# Substitutions in a minibinder against a predicted Zymobacter pyrophosphatase

Target, a predicted pyrophosphatase from Zymobacter (possibly one domain): MGHTMKTNALCKGLALTALLSMAPLAQAAENWFLPQGSLACLTPESFEVQRKLVTQNKHEIAEDCGTTKERFIVNILQYSFFSGSHVKVLENGVELWVFSSTLDK

Starting binder: NNFSPEERRAFAEAMGGIAKQLAREAREKGMDFDQVMARMMELLAEAAEKDPDFKRQIEAEFEAEDAMERMQSLVLNFMRYHLGVQ

Structure prediction before any mutation:
């Protein structure tokens, strides 16, 4: 049930992705890796909640966040050192917000 | 702050290298939170001294509201993931 609560962001995100269509022309797109066990969130808002839990040294997992079950190949859509890097999983196109320090080259 | 995709990619790569170096050092020396935080700040400063484009980008990151609190969460997550701390 919580999974479908992201439908508004998905619909608007798809339209925004079309506006950024220059990505198909980016020959410098590079693969990064998101290791197994990485903390990842489905929205930038849920990442902010999760980040604050980490600051409080709490181990709870926020809604719409989880730890990855395997290593993924990702492309970085928007790098952010502090605010959660926005990545896309190459295999299935899922978009995640992750801590920059867990991204591996 | 307007950075080209190429500038952001180079910044991400530099940060990835710093994270790898820090993970190696922190494991070897058994660093605690304060030591990891201090060392990361040193590595950021060293990179900024050598590379004006890195300096511009890291300074822009520290303009964010609550940048030091965000730095704390970054270091805590780093220690959980790379060092297996609590």
């Amino acid at each position: 049930m919580g999974h479908t609560m992201k439908t508004n962001a998905l619909c608007k995100g798809l339209a925004l992705t079309a506006l950024l269509s220059m990505a198909p022309l980016a020959q410098a797109a590079e693969n990064w890796f998101l290791p197994q066990g990485s903390l990842a969130c489905l929205t930038p808002e849920s990442f902010e909640v999760q980040r604050k839990l980490v600051t409080q040294n709490k181990h709870e997992i926020a809604e719409d966040c989880g730890t990855t079950k395997e290593r993924f190949i990702v492309n970085i859509l928007q790098y952010s050192f502090f605010s959660g890097s926005h990545v896309k999983v190459l295999e299935n196109g899922v978009e995640l917000w992750v801590f920059s320090s867990t991204l591996d080259k | 702050n307007n950075f080209s995709p190429e500038e952001r990619r180079a910044f991400a790569e530099a940060m990835g290298g710093i994270a790898k170096q820090l993970a190696r050092e922190a494991r070897e020396k058994g660093m605690d939170f304060d030591q990891v935080m201090a060392r990361m700040m040193e590595l950021l400063a060293e990179a900024a001294e050598k590379d004006p484009d890195f300096k511009r980008q890291i300074e822009a990151e520290f303009e964010a509201e609550d940048a030091m609190e965000r730095m704390q969460s970054l270091v805590l997550n780093f220690m959980r993931y790379h060092l297996g701390v609590q």

All structures and binding outcomes here are computed, not measured.

## Met71 to Trp

Met71, in the binder's fourth helix, rests against target Phe82. With Trp here, the modelled interaction is essentially unchanged, and the starting design is retained. The larger ring finds no new partner.

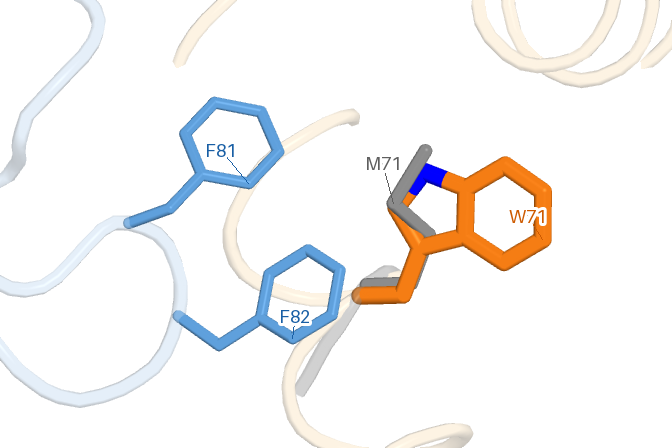
Met71 to Trp beside target Phe81 and Phe82, with the old side chain gray, the new one orange and target residues blue. Only one of the repeated predictions is pictured each time, with dashes for its possible hydrogen bonds; only those that persist from model to model count as bonds in the text.

## Arg9 to Gln and Tyr81 to Trp

Arg9, in helix 1, forms a salt bridge with target Glu30, while Tyr81, in helix 4, contacts target Pro35 and Thr102. The modelled interaction gets stronger, and both substitutions are carried forward. Gln9 loses the bridge, but Trp81 adds target Gly37 and Ser38. Broader coverage may explain the gain, although neither substitution is tested alone.

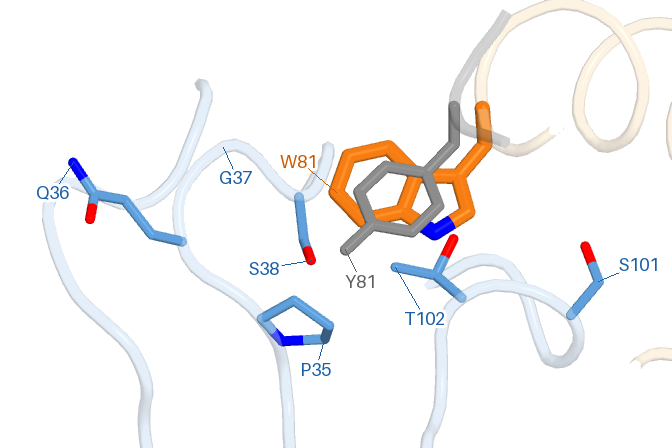
Tyr81 to Trp near target Pro35, Gly37, Ser38 and Thr102.

## Glu69 to Asp and Arg80 to Glu

In helix 4, Glu69 forms a salt bridge with target Arg51 and a hydrogen bond with Thr55. Arg80 hydrogen-bonds to target Asn57 and the Lys58 backbone. The modelled interaction becomes much weaker, so the pair is dropped. Asp69 keeps only the bridge, and Glu80 merely grazes target His59. The lost hydrogen bonds probably contribute.

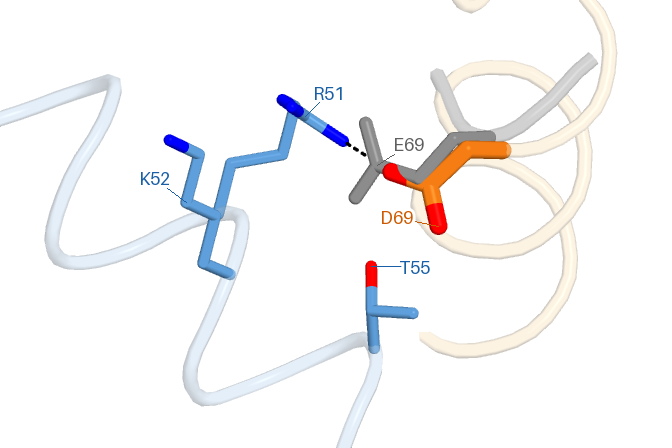
Glu69 to Asp near target Arg51 and Thr55.

## Glu69 to Asp alone

This variant shortens Glu69, the partner of target Arg51 and Thr55, while keeping Arg80. The modelled interaction is weaker than in the best design so far, which stands. Asp preserves the salt bridge but appears too short to hold Thr55. The milder loss suggests that Glu80 also hurt the preceding variant.

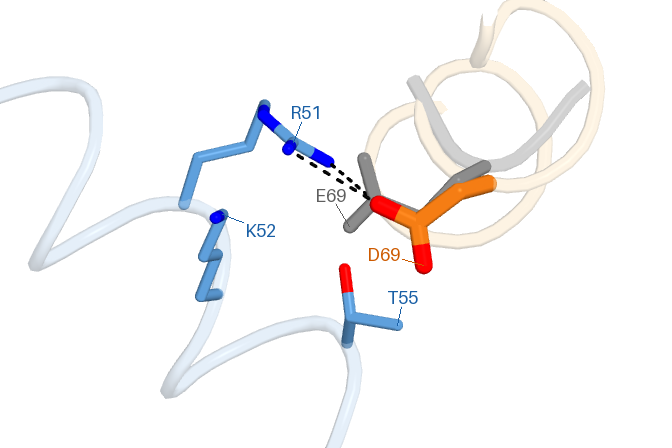
Glu69 to Asp alone, with target Arg51, Lys52 and Thr55.

## Glu69 to Ala

Ala removes the carboxylate that engages target Arg51 and Thr55. The modelled interaction weakens sharply, and Glu69 stays. Ala scarcely reaches either residue. Together with the Asp result, this suggests that both charge and length matter.

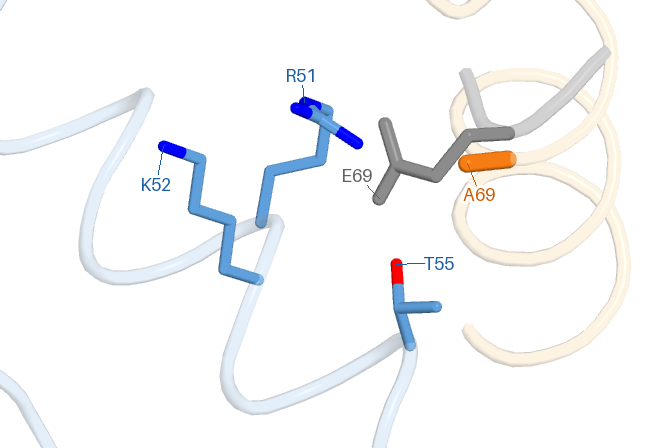
Glu69 to Ala facing target Arg51 and Thr55.

## Asn77 to Phe

Asn77, in helix 4, lies against target Phe99. With Phe, the modelled interaction gets stronger, making this the best design so far. The ring keeps Phe99 and adds target Leu39 and Thr102, probably covering a largely nonpolar patch better than a small amide can.

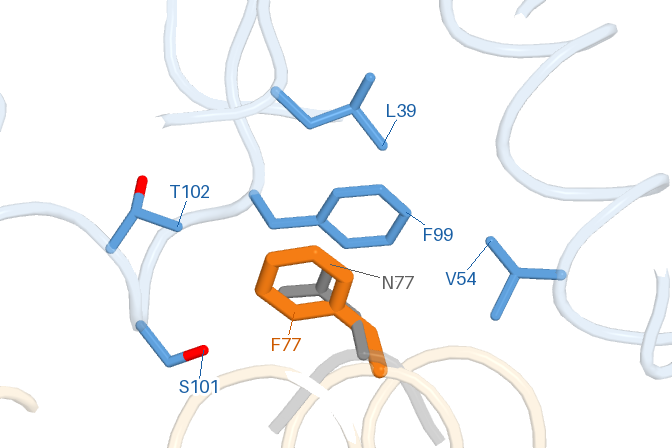
Asn77 to Phe among target Leu39, Phe99 and Thr102.

## Met15 to Gln, Phe77 to Met, Trp81 to Ala and Gln86 to Asn

Met15, in helix 1, contacts target Tyr79 and Phe81. Phe77 and Trp81 flank target Thr102, and the terminal Gln86 brushes target His59. The modelled interaction is far weaker, and all four substitutions are discarded. Gln15 adds a hydrogen bond to the target's Ser100 backbone, but Met77 trades Thr102 for Val54, and Ala81 retains only Thr102. Losing two aromatic rings is a plausible cause.

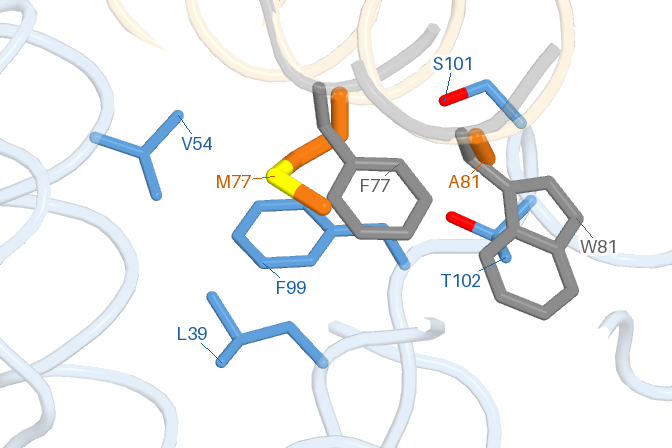
Phe77 to Met and Trp81 to Ala near target Leu39, Phe99 and Thr102, with the old binder laid onto the new pose.

## Ser73 to Ala and Phe78 to Leu

In helix 4, Ser73 hydrogen-bonds to target Arg51 and Thr55, while Phe78 only skims target Ser101. The result is a weaker modelled interaction, and neither substitution is kept. Ala73 cannot form those bonds, and binder Glu69 also loses its bond to Thr55. Leu78 remains peripheral, so the missing hydroxyl is the likelier, though unproven, cause.

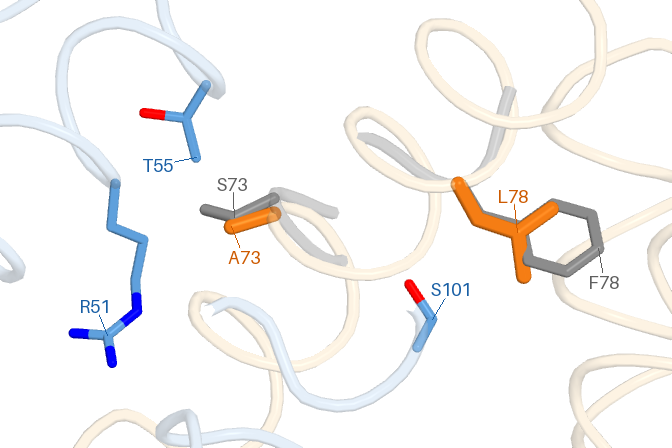
Ser73 to Ala and Phe78 to Leu with target Arg51, Thr55 and Ser101.

## Ala67 to Gly and Ser73 to Arg

Ala67, in helix 4, lightly contacts target Phe82, and Ser73 bonds to target Arg51 and Thr55. The modelled interaction gets much weaker, and the variant is rejected. Its position on the target is too uncertain to assign contacts. Arg73 may crowd and repel Arg51, while Gly may destabilize the helix.

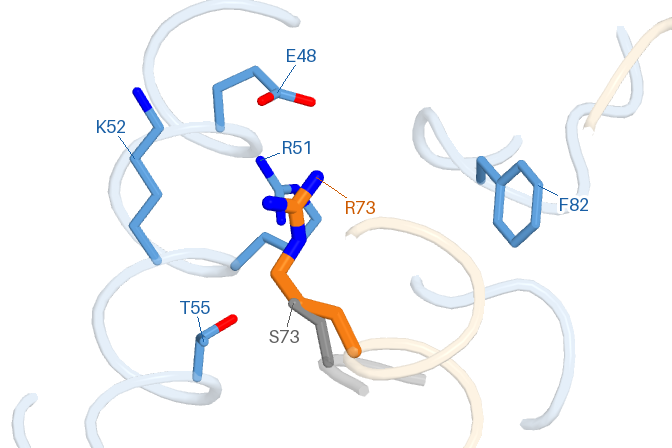
Ser73 to Arg near target Arg51 and Thr55, with the variant laid onto the earlier design's pose.

## Glu61 to Val

Glu61, in helix 3, lies against target Phe81 and Phe82 and hydrogen-bonds to their backbone. Val leaves the modelled interaction about the same, so Glu is retained. Val loses the bonds but still contacts both residues, suggesting that nonpolar contact can compensate.

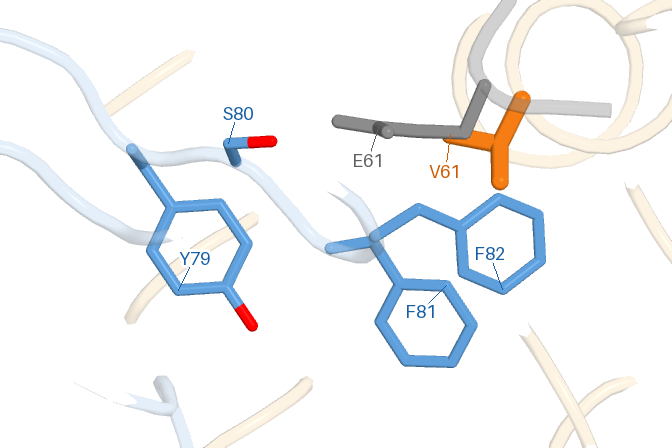
Glu61 to Val beside target Phe81 and Phe82.

## Phe62 to Glu and Phe77 to Ile

Phe62, in helix 3, contacts target Phe82, while Phe77 covers target Leu39, Phe99 and Thr102. A much weaker modelled interaction follows, and both phenylalanines stay. Glu62 puts a charge against an aromatic ring, Ile77 reaches only target Val54 and Phe99, and binder Ser73 loses its hydrogen bonds. Either substitution could be responsible.

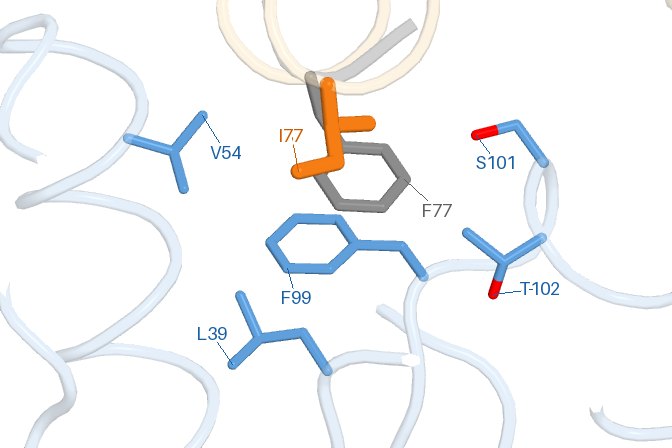
Phe77 to Ile among target Leu39, Val54, Phe99 and Thr102.

## Glu61 to Pro, Ala67 to Tyr, Leu76 to Tyr and Arg80 to His

Glu61 and Ala67 border target Phe82. Leu76, in helix 4, contacts target Val54 and Thr55, and Arg80 bonds to the target's Lys58 backbone. The modelled interaction weakens greatly, and the set is dropped. Tyr67 settles against Phe82, but Tyr76 leaves Val54, and Pro61 and His80 lose their predecessors' hydrogen bonds. Since Val was tolerated at 61, helix distortion by proline is a likelier problem there than the missing bonds.

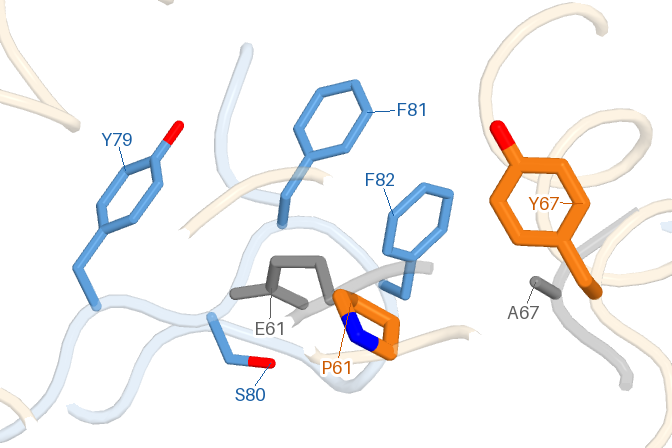
Glu61 to Pro and Ala67 to Tyr near target Phe81 and Phe82.

## Ala12 to Val and Phe62 to Tyr

Ala12, in helix 1, sits against target Trp32 and Tyr79, and Phe62 against target Phe82. The modelled interaction holds roughly steady, and the best design so far is unchanged. Both replacements keep the same partners, suggesting room for slightly larger side chains without clear benefit.

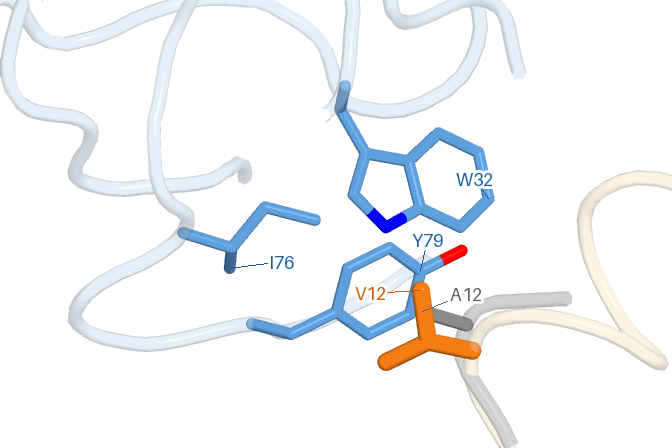
Ala12 to Val beside target Trp32 and Tyr79.

## Gln9 to Leu, Glu69 to Lys, Leu76 to Val and Arg80 to Lys

Gln9 lies loosely near target Glu30. Glu69 engages target Arg51 and Thr55, Leu76 contacts target Val54 and Thr55, and Arg80 bonds to the target's Lys58 backbone. The modelled interaction gets weaker, so none is adopted. Leu9 contacts Glu30, Lys69 loses the salt bridge, Val76 loses Thr55, and Lys80 bonds to target Asn57 instead. The charge reversal at 69 probably hurts, but the contacts do not explain why the loss is smaller than with Ala69.

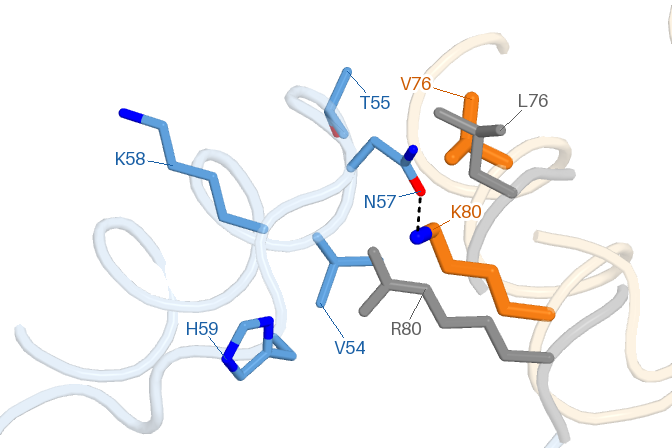
Arg80 to Lys and Leu76 to Val along target Val54, Thr55, Asn57 and Lys58.

## Gln9 to Arg, Gly16 to His, Ala19 to Leu and Leu74 to Met

In helix 1, Gln9 grazes target Glu30, while Gly16 and Ala19 make no consistent target contact. Leu74, in helix 4, touches target Phe81, Phe82 and Phe99. The modelled interaction strengthens, and all four substitutions are carried forward.

Arg9 restores the Glu30 salt bridge. His16 contacts target Trp32, Asp104 and Lys105 and hydrogen-bonds to the Leu103 backbone. Leu19 reaches target Phe81, and Met74 adds target Arg51. The wider interface probably outweighs the loss of binder Lys20's salt bridge to Asp104, though no substitution can be credited individually.

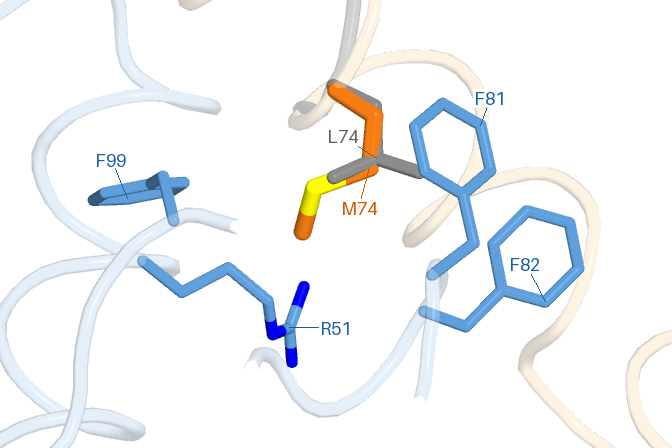
Leu74 to Met among target Arg51, Phe81, Phe82 and Phe99.

## Arg70 to Lys and Leu76 to Ile

Arg70, in helix 4, forms a salt bridge with target Glu48 and bonds to the Phe82 backbone, close to the like-charged Arg51. Leu76 contacts target Val54 and Thr55. There is little change in the modelled interaction, and the pair is not adopted. Ile76 keeps both partners, while Lys70 still lies against Arg51 and Phe82 but loses both polar links. Reduced repulsion from Arg51 may offset that loss.

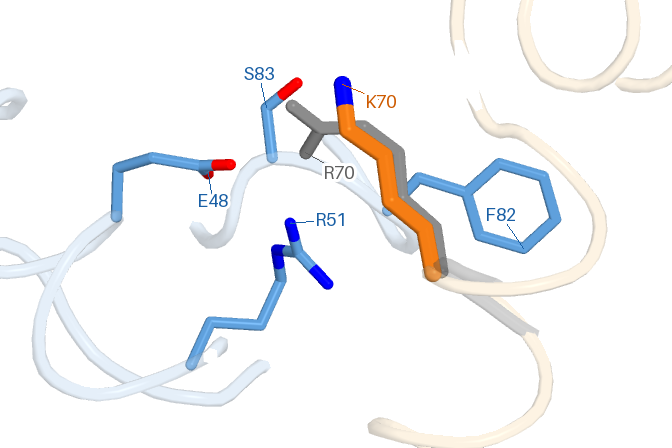
Arg70 to Lys near target Glu48, Arg51 and Phe82.

## What the predictions favor

The best design overall carries His16, Leu19, Met74, Phe77 and Trp81, with the original Arg9 restored. Its modelled interaction is much stronger than that of the starting binder, and its interface is predicted with confidence.

Final binder: NNFSPEERRAFAEAMHGILKQLAREAREKGMDFDQVMARMMELLAEAAEKDPDFKRQIEAEFEAEDAMERMQSMVLFFMRWHLGVQ

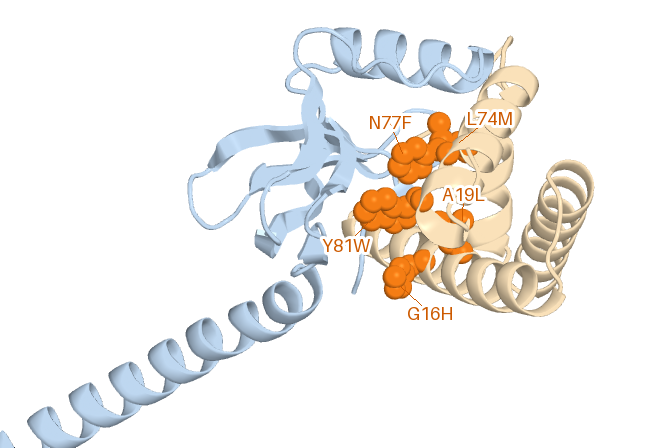
The final complex, with the target pale blue, the binder pale orange and side chains that differ from the start as orange spheres.

The predictions favor broad nonpolar coverage. Binder Phe77, the only gain shown in isolation, covers target Leu39, Phe99 and Thr102, with Trp81 extending toward Pro35 and Ser38. Binder Met15, Leu19, Phe62 and Met74 surround the target's Phe81 and Phe82 loop. Along helix 1, Arg9 pairs with target Glu30 and His16 reaches Trp32, though their separate value is untested.

Around target Arg51 and Thr55, the predictions favor a long acidic side chain at binder position 69 and, less certainly, a small hydroxyl at 73. Arg appears to suit position 80, where it reaches the target's Lys58 backbone. Positions 12, 61, 62, 70, 71 and 76 tolerate some substitutions without gain.

The clearest thing to avoid is shortening or neutralizing Glu69. Evidence from combined substitutions also argues against positive charge at 69 or 73, acids at 62 or 80, loss of the rings at 77 and 81, and Pro or Gly at the helical positions 61 and 67.